Researcher: A phenylalanine on a strand of the target, with a leucine and a methionine nearby, gives this site a distinctive hydrophobic patch. The target is Activator of Hsp90 ATPase homologue 1/2-like C-terminal domain-containing protein, and the binder is a 78-residue minibinder with three helices.

Target sequence: MLIPKERSWRADSWPASASAASRTRRPLGSGAAFSRSPIRTETRWCSSVSEFADDQGAPVTATISLGADIAHPVSAVWTAFADTDQRVQWGVPEGEEMVCDIDEFRPGGSIRARCGAPGALEFASTGQYCALMPERHIVTTETLTKADEILSTAIITWTLTATSTGTRVELVDQVVSFVGQGMIDGHRNGHDICLRQLGAFLSS

Starting binder: MSPTQKEQREKFKKEKEELLRQLEEEVKSSKAPPETRKKQEELLEKLKYIVESNGLSFAFAYIDMMKNILKKFKKENS

Predicted complex (target, then binder):
């Protein structure tokens, strides 16, 4: 008598090749796919950035927690996140630029931005708004890319709490770096800079 | 620009330039097999393209990448 199998956990599954992500940017535009050399496009696994990792090649993960007390009402702080024109003013270091190509500020909405030096926005950030609770929290995903290389991917939770003197802003960034520990340190430094800029932006 | 951000930018620019100099020297003086040396040259060119920016958002990542690659080249060249 045969026994129903439970082989399902065997990883004999076919390599990925179904329904990848979109899309719109089909790697090579219309061009006939660059090639038929099947080596490049079908056998691709997660990332090619292992070239910059140490010999282990393993992604580095971390949880970053930061906070700041902002001397402004929670409604003003919320608007600084919700209004794209405001967010791009405080959300990058001074002297750098961010342009949001897509900013669908609603649960499930898409986010697409470019940032970097003015006139040379070399980094792309893509993600989604996973949760939005007005004046309370924002949860997003963010995958950061340069030159078609994925550098990191993250889930970022912002929490706003009204206080007697203003608003407590806290963030938790759960990040995977494909380019080593320095990306984690950069996430932390960038968040710290932007939290300080948020306070200054609202006071201006 | 705040004084702190300006100082950070100058520090990272200087450190990046020094690391690039060391990386180029490691490749130039490499005694590794030809196949390995060719890969070192290709990786260095890709790295130079990626770390071209001087933005603070990614400065730590760029410095770390360059240090990791320098360590990798030194190991391959020993």
């Amino acid at each position: 008598m045969l026994i129903p199998k439970e082989r399902s956990w065997r990883a004999d599954s076919w390599p990925a090749s179904a329904s990848a992500a979109s899309r719109t940017r089909r790697p090579l535009g219309s061009g006939a796919a660059f090639s038929r050399s099947p080596i490049r496009t079908e056998t691709r696994w997660c990332s090619s950035v292992s070239e910059f990792a140490d010999d282990q090649g393993a992604p580095v993960t971390a949880t970053i927690s930061l906070g700041a007390d902002i001397a402004h009402p929670v409604s003003a702080v919320w608007t600084a996140f919700a209004d794209t024109d405001q967010r791009v003013q405080w959300g990058v270091p001074e002297g750098e630029e961010m342009v949001c190509d897509i900013d669908e500020f609603r649960p499930g909405g898409s986010i697409r931005a470019r940032c970097g030096a003015p006139g040379a926005l070399e980094f792309a950030s893509t993600g989604q708004y996973c949760a939005l609770m007005p004046e309370r929290h924002i949860v997003t995903t963010e995958t950061l890319t340069k030159a078609d290389e994925i550098l990191s991917t993250a889930i970022i939770t912002w929490t706003l709490t009204a206080t007697s003197t203003g608003t407590r802003v806290e963030l938790v960034d759960q990040v995977v770096s494909f380019v080593g520990q320095g990306m984690i340190d950069g996430h932390r430094n960038g968040h710290d800079i932007c939290l300080r800029q948020l306070g200054a932006f609202l006071s201006s | 620009m705040s004084p702190t951000q300006k100082e950070q930018r100058e520090k990272f620019k200087k450190e990046k330039e020094e690391l690039l100099r060391q990386l180029e020297e490691e490749v130039k003086s490499s005694k590794a097999p030809p196949e390995t040396r060719k890969k070192q040259e290709e990786l260095l060119e890709k790295l130079k393209y990626i770390v071209e920016s001087n933005g603070l958002s990614f400065a730590f990542a760029y410095i770390d990448m360059m240090k990791n690659i320098l360590k990798k080249f030194k190991k391959e060249n020993s």

Modeller: That residue is the target's Phe123. All the structures and binding effects we discuss are computed, and none is measured.

Researcher: With the starting binder as our working design, what comes of glycine in place of Phe60, tyrosine in place of Ala61 and glutamine in place of Asp64, all in its third helix?

Modeller: The design ranks lower, with no reliable pose. Originally, Phe60 lies along the target helix from Gly182 to Asn189, while Ala61 and Asp64 hydrogen-bond to that Gly182. Losing the phenyl ring may hurt, but the three effects are mixed together.

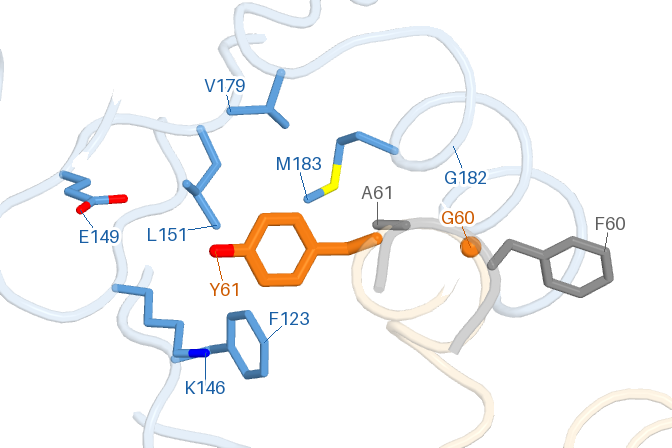
Binder Tyr61 and Gly60 near target Phe123, Gly182 and Met183, with old side chains gray, new ones orange and target residues blue. Only one of the repeated predictions is pictured each time, with dashes for its possible hydrogen bonds; a bond that most other predictions lack is treated as absent in the text.

Researcher: What about leucine in place of Gln5 in the first helix, with leucine in place of Asp64 and valine in place of Ile69?

Modeller: Predicted binding is far weaker, and placement is uncertain. Leucine side chains cannot reproduce the hydrogen bonds from Gln5 to target Glu94 and Gln197, or from Asp64 to target Gly182. Valine also offers target Phe52 less surface. Any of these could contribute.

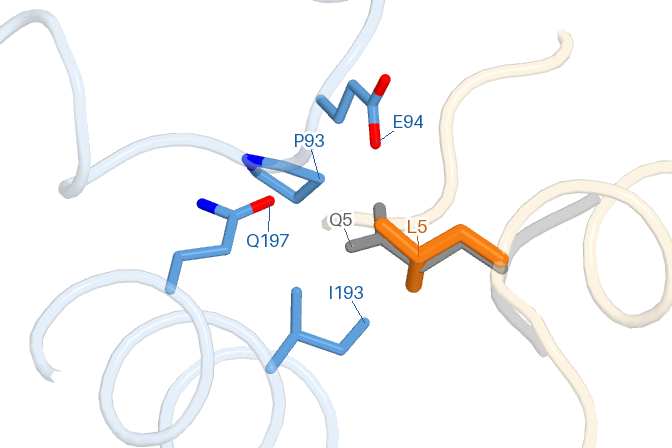
Leucine in place of Gln5, near target Glu94, Ile193 and Gln197.

Researcher: And glutamate in place of Ala61, alone?

Modeller: It ranks far lower, without a dependable pose. Alanine rests against target Met183, so a charge there probably faces unwelcoming hydrophobic surroundings.

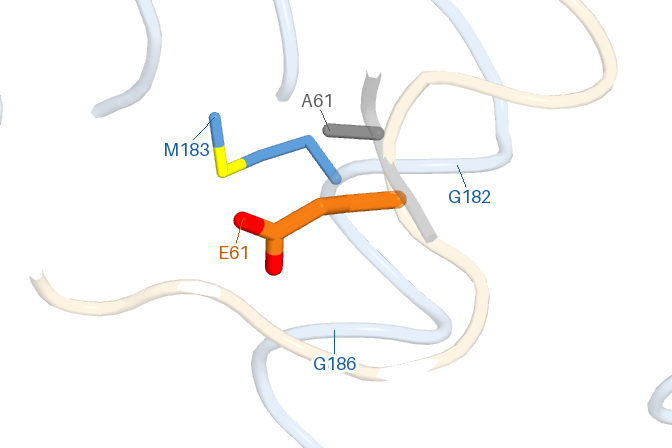
Glutamate in place of Ala61, beside target Gly182, Met183 and Gly186.

Researcher: How does isoleucine in place of Thr36 fare, in the second helix?

Modeller: The modelled interaction gets weaker. Thr36 has no lasting target contact and the variant has no clear pose, so contacts do not explain this.

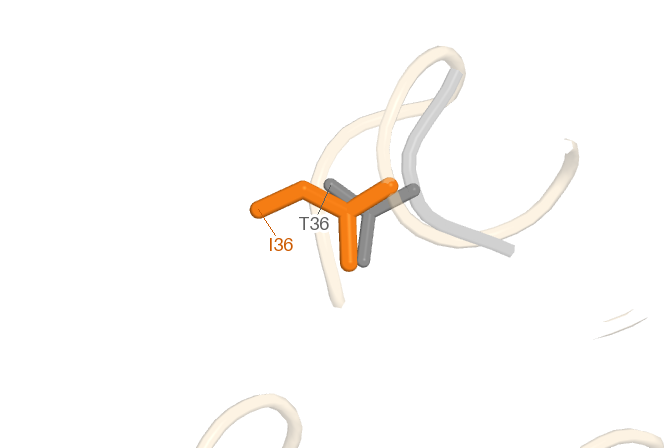
Isoleucine in place of Thr36, with no target residue close enough to show.

Researcher: Take tyrosine in place of Leu43 in that helix, phenylalanine in place of Tyr62 and serine in place of Asp64.

Modeller: That combination is predicted to be very damaging. The old residues meet the target at Glu51 and Phe52, at Phe123, and at Gly182, respectively. Crowding at binder position 43 is conceivable, but there is no trustworthy pose to check.

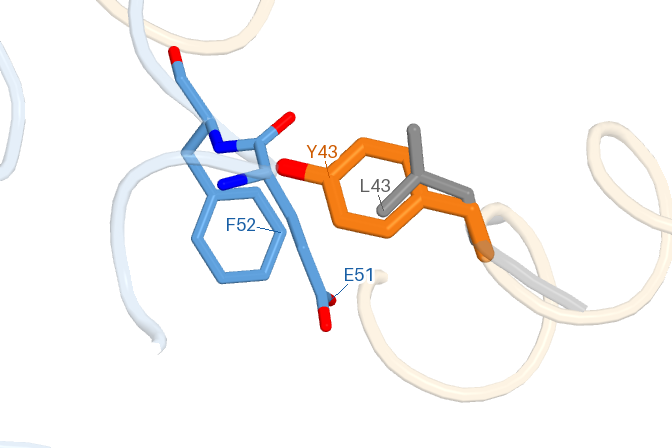
Tyrosine in place of Leu43, overlaid on the earlier pose beside target Glu51 and Phe52.

Researcher: What does histidine in place of Phe58 do, in the loop before the third helix?

Modeller: It ranks lower, and its placement is unresolved. Phe58 nestles against target Phe123, Leu144 and Met183, a greasy patch that probably suits the smaller, more polar ring less well.

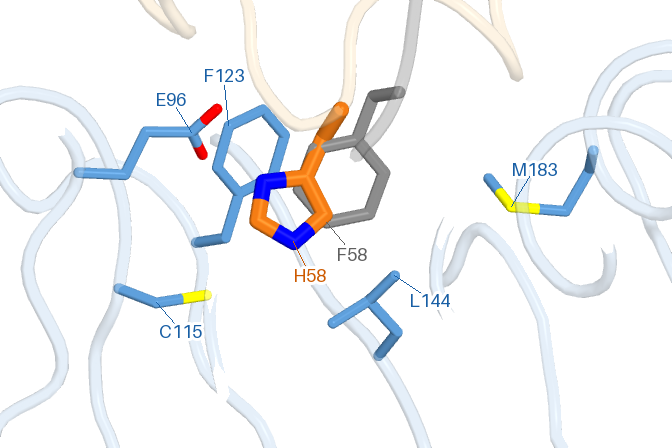
Histidine in place of Phe58, overlaid on the earlier pose near target Phe123, Leu144 and Met183.

Researcher: And arginine in place of Gln5, with leucine in place of Ile50 in the second helix?

Modeller: The design is predicted to bind much more weakly, with no settled pose. Gln5 fits among target Glu94, Ile193 and Gln197, where arginine may be too long. Ile50 touches target Phe52 and Lys146, so altered branching could matter too.

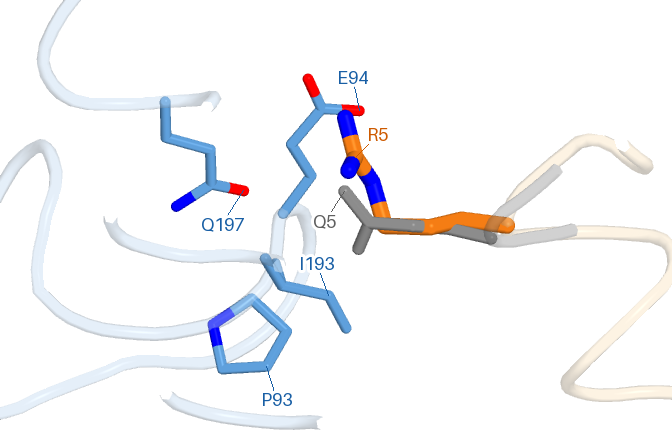
Arginine in place of Gln5, overlaid on the earlier pose near target Glu94, Ile193 and Gln197.

Researcher: What about alanine in place of both Leu56 and Phe58?

Modeller: It ranks far lower and cannot be placed reliably. Leu56 covers target Pro93, and Phe58 the patch around target Phe123. Methyl groups presumably leave both surfaces poorly covered.

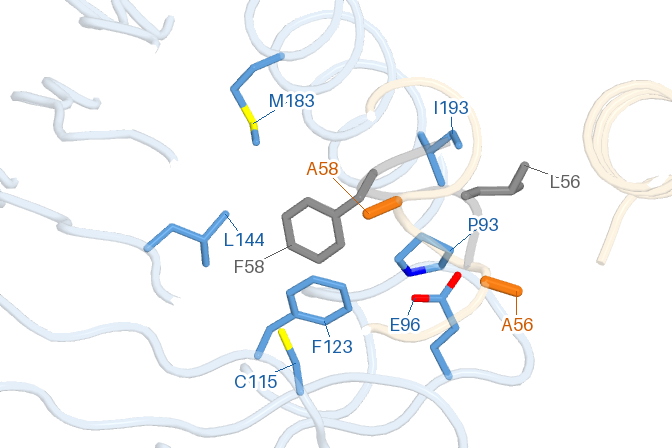
Alanine in place of Leu56 and Phe58, overlaid on the earlier pose near target Pro93 and Phe123.

Researcher: And tyrosine in place of Ala61, alone?

Modeller: Predicted binding is stronger, and this becomes the working design. Tyrosine keeps the contact with target Met183 and reaches target Phe123 and Val179, apparently filling hydrophobic space that alanine leaves empty. Binder Phe58 also gains target Cys115. This seems to outweigh losing the backbone hydrogen bond to target Gly182 and some packing elsewhere. The earlier triple mutation containing this tyrosine therefore probably suffers from its other changes.

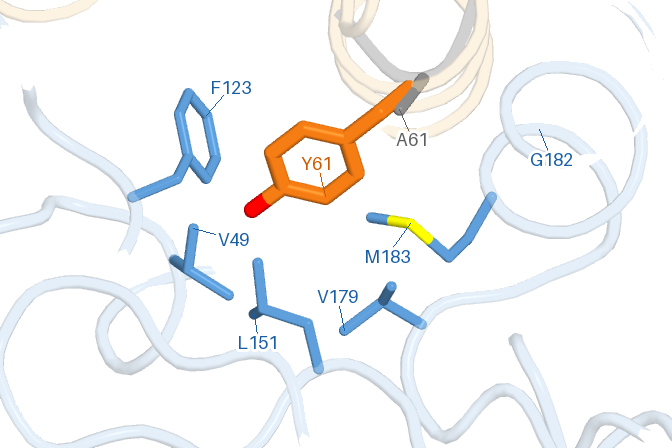
Tyrosine in place of Ala61, among target Phe123, Leu151, Val179 and Met183.

Researcher: How about glycine in place of Gln5, arginine in place of Phe58 and tyrosine in place of Phe60?

Modeller: The modelled interaction gets much weaker, leaving no credible pose. Glycine removes Gln5's hydrogen-bonding group, arginine brings charge to target Cys115, Phe123 and Leu144, and tyrosine adds a hydroxyl to the ring lying on the target helix. Their separate costs are unknown.

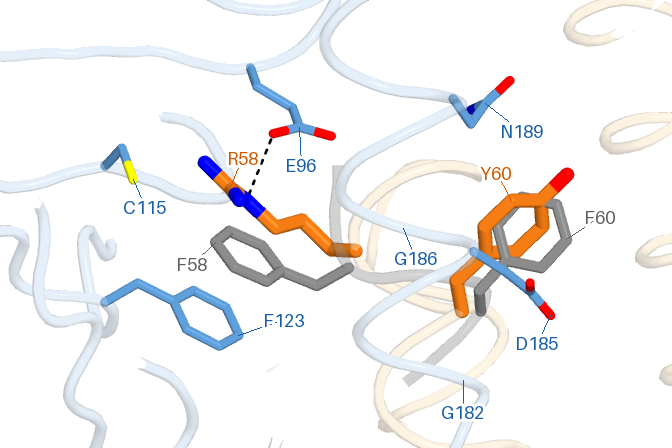
Arginine in place of Phe58 and tyrosine in place of Phe60, near target Phe123, Asp185 and Asn189.

Researcher: What follows from aspartate in place of Ser2, near the amino terminus, and leucine in place of Gly55, in the loop?

Modeller: The design ranks higher, and both mutations are carried forward. The old residues only graze the target. Asp2 makes a salt bridge with target Arg196 and a backbone hydrogen bond to target Glu94, while Leu55 lies against target Glu96, Gly116 and Ala117. Charge pairing, added packing or both could be responsible.

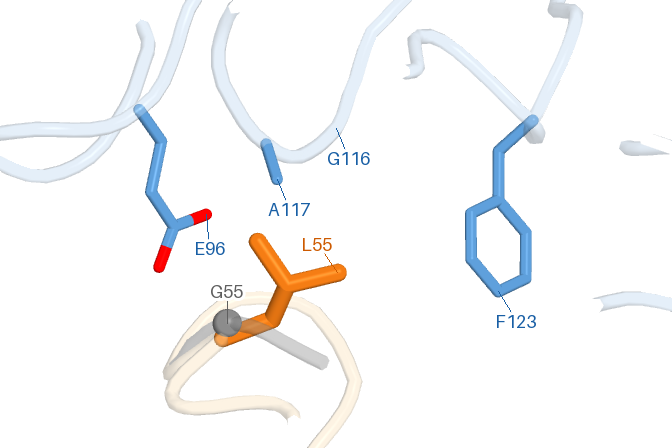
Leucine in place of Gly55, beside target Glu96, Gly116 and Ala117.

Researcher: Consider phenylalanine in place of Tyr49 in the second helix, tyrosine in place of Leu55 and glutamine in place of Phe60.

Modeller: Predicted binding is weaker, and the pose moves. Phe49 still touches target Trp45 but lacks the hydrogen bond to target Arg44. Tyr55 trades target Ala117 for Phe123 and hydrogen-bonds to target Gly116. Gln60 loses target Gly186 and Asn189, suggesting that a flat ring covers this glycine-rich helix better, though that change is not isolated.

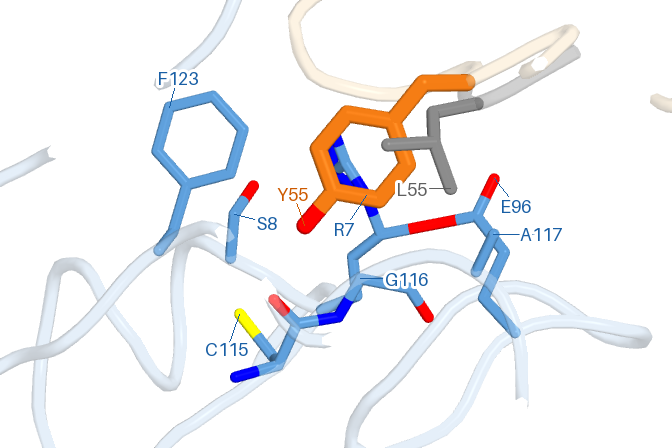
Tyrosine in place of Leu55, near target Glu96, Gly116 and Phe123.

Researcher: And leucine in place of Pro3, near the amino terminus?

Modeller: It is predicted to be tolerated, ranking about the same, and is not kept. Neither residue holds a steady target contact, although the pose shifts and some contacts elsewhere drop away.

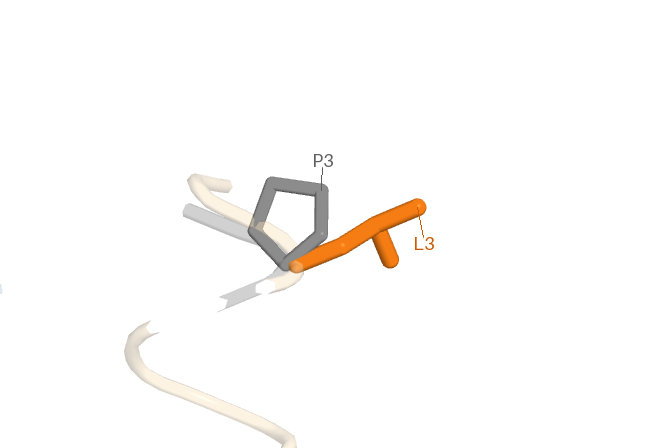
Leucine in place of Pro3, with no target residue near enough to draw.

Researcher: What about histidine in place of Asp64 with valine in place of Ile69?

Modeller: Predicted binding is essentially unchanged, so the working design stays. His64 rests on target Gly180 and Gly182 without aspartate's hydrogen bond, and Val69 still reaches target Phe52. That bond appears dispensable here.

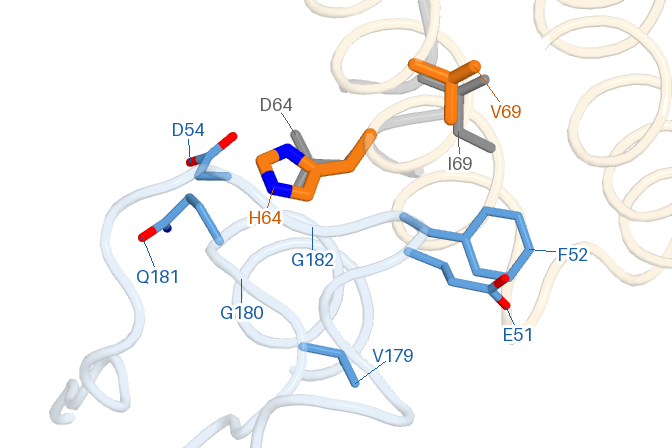
Histidine in place of Asp64 and valine in place of Ile69, near target Phe52, Gly180 and Gly182.

Researcher: And proline in place of Arg9 in the first helix, with isoleucine in place of Leu47 in the second?

Modeller: The pair ranks lower. Arg9's salt bridge to target Glu96 and hydrogen bond to the backbone of target Glu94 disappear, as does Leu47's faint touch on target Phe52. Proline may also distort the helix, which would fit binder Gln5 losing its own bond to that backbone.

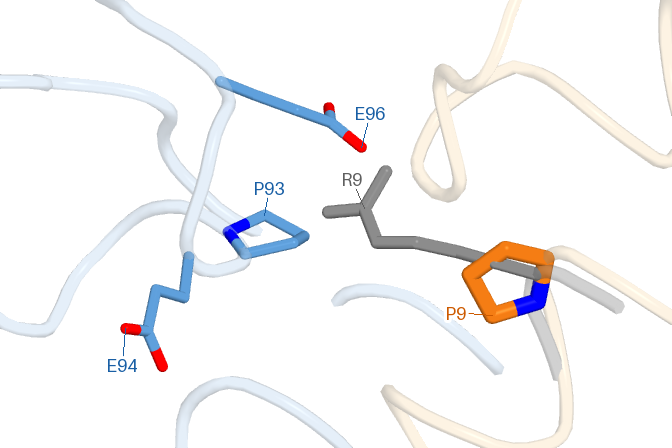
Proline in place of Arg9, near target Pro93, Glu94 and Glu96.

Researcher: What happens with lysine in place of Asp2, isoleucine in place of Thr36 and methionine in place of Ser57 in the loop?

Modeller: This design is predicted to bind more tightly, and all three mutations are kept. In a shifted pose, the salt bridge from position 2 moves from target Arg196 to Asp192, so either charge can find a partner. Ser57 hydrogen-bonds to target Glu96; Met57 holds it through a backbone bond and adds hydrophobic contact with target Val92 and Pro93. Ile36 has no steady contact and ranks lower alone in the starting binder, making the other two likelier contributors.

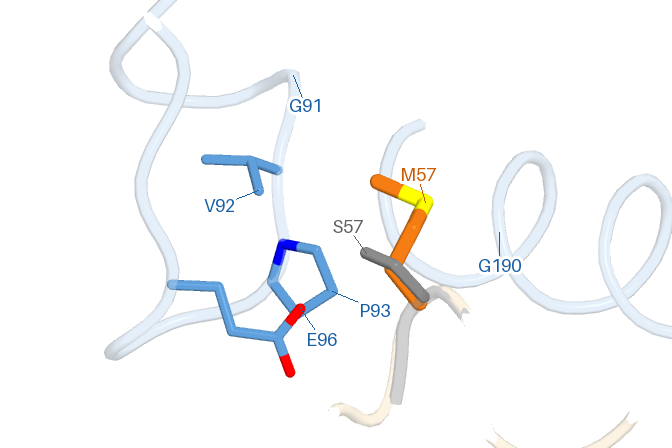
Methionine in place of Ser57, beside target Val92, Pro93 and Glu96.

Researcher: Which design is best overall?

Modeller: That one, carrying Lys2, Ile36, Leu55, Met57 and Tyr61. It ranks far higher than the start, and its interface is predicted with confidence.

Its sequence: MKPTQKEQREKFKKEKEELLRQLEEEVKSSKAPPEIRKKQEELLEKLKYIVESNLLMFAFYYIDMMKNILKKFKKENS

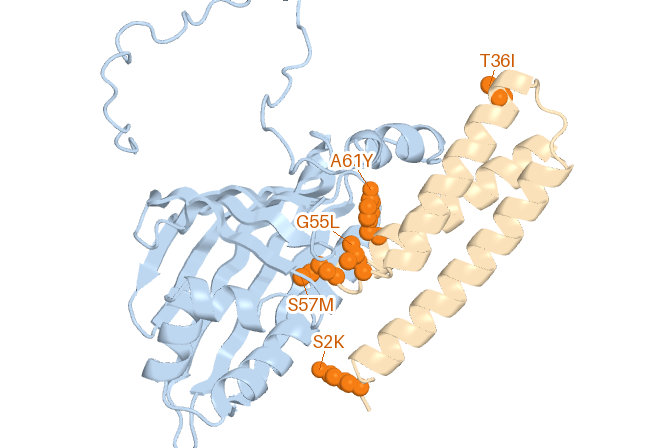
The whole final complex, with the target pale blue, the binder pale orange and side chains that differ from the start as orange spheres.

Researcher: What does this target want from a binder?

Modeller: The predictions favor an aromatic core: binder Phe58 and Tyr61 on the hydrophobic patch around target Phe123, both supported by single mutations, and probably Phe60 along the target's glycine-rich helix. Evidence from combined mutations favors sizeable nonpolar side chains at binder positions 55 to 57, against target Val92, Pro93 and Ala117. Polar contacts complete the interface, with binder Gln5 and Arg9 holding target Glu94, Glu96 and Gln197, and a charged residue at position 2 pairing with target Asp192 or Arg196.

The predictions disfavor a negative charge at binder position 61 and a more polar ring at 58. Less certainly, they also argue against trimming Leu56, Phe58 or Phe60, replacing Gln5, or putting proline at position 9.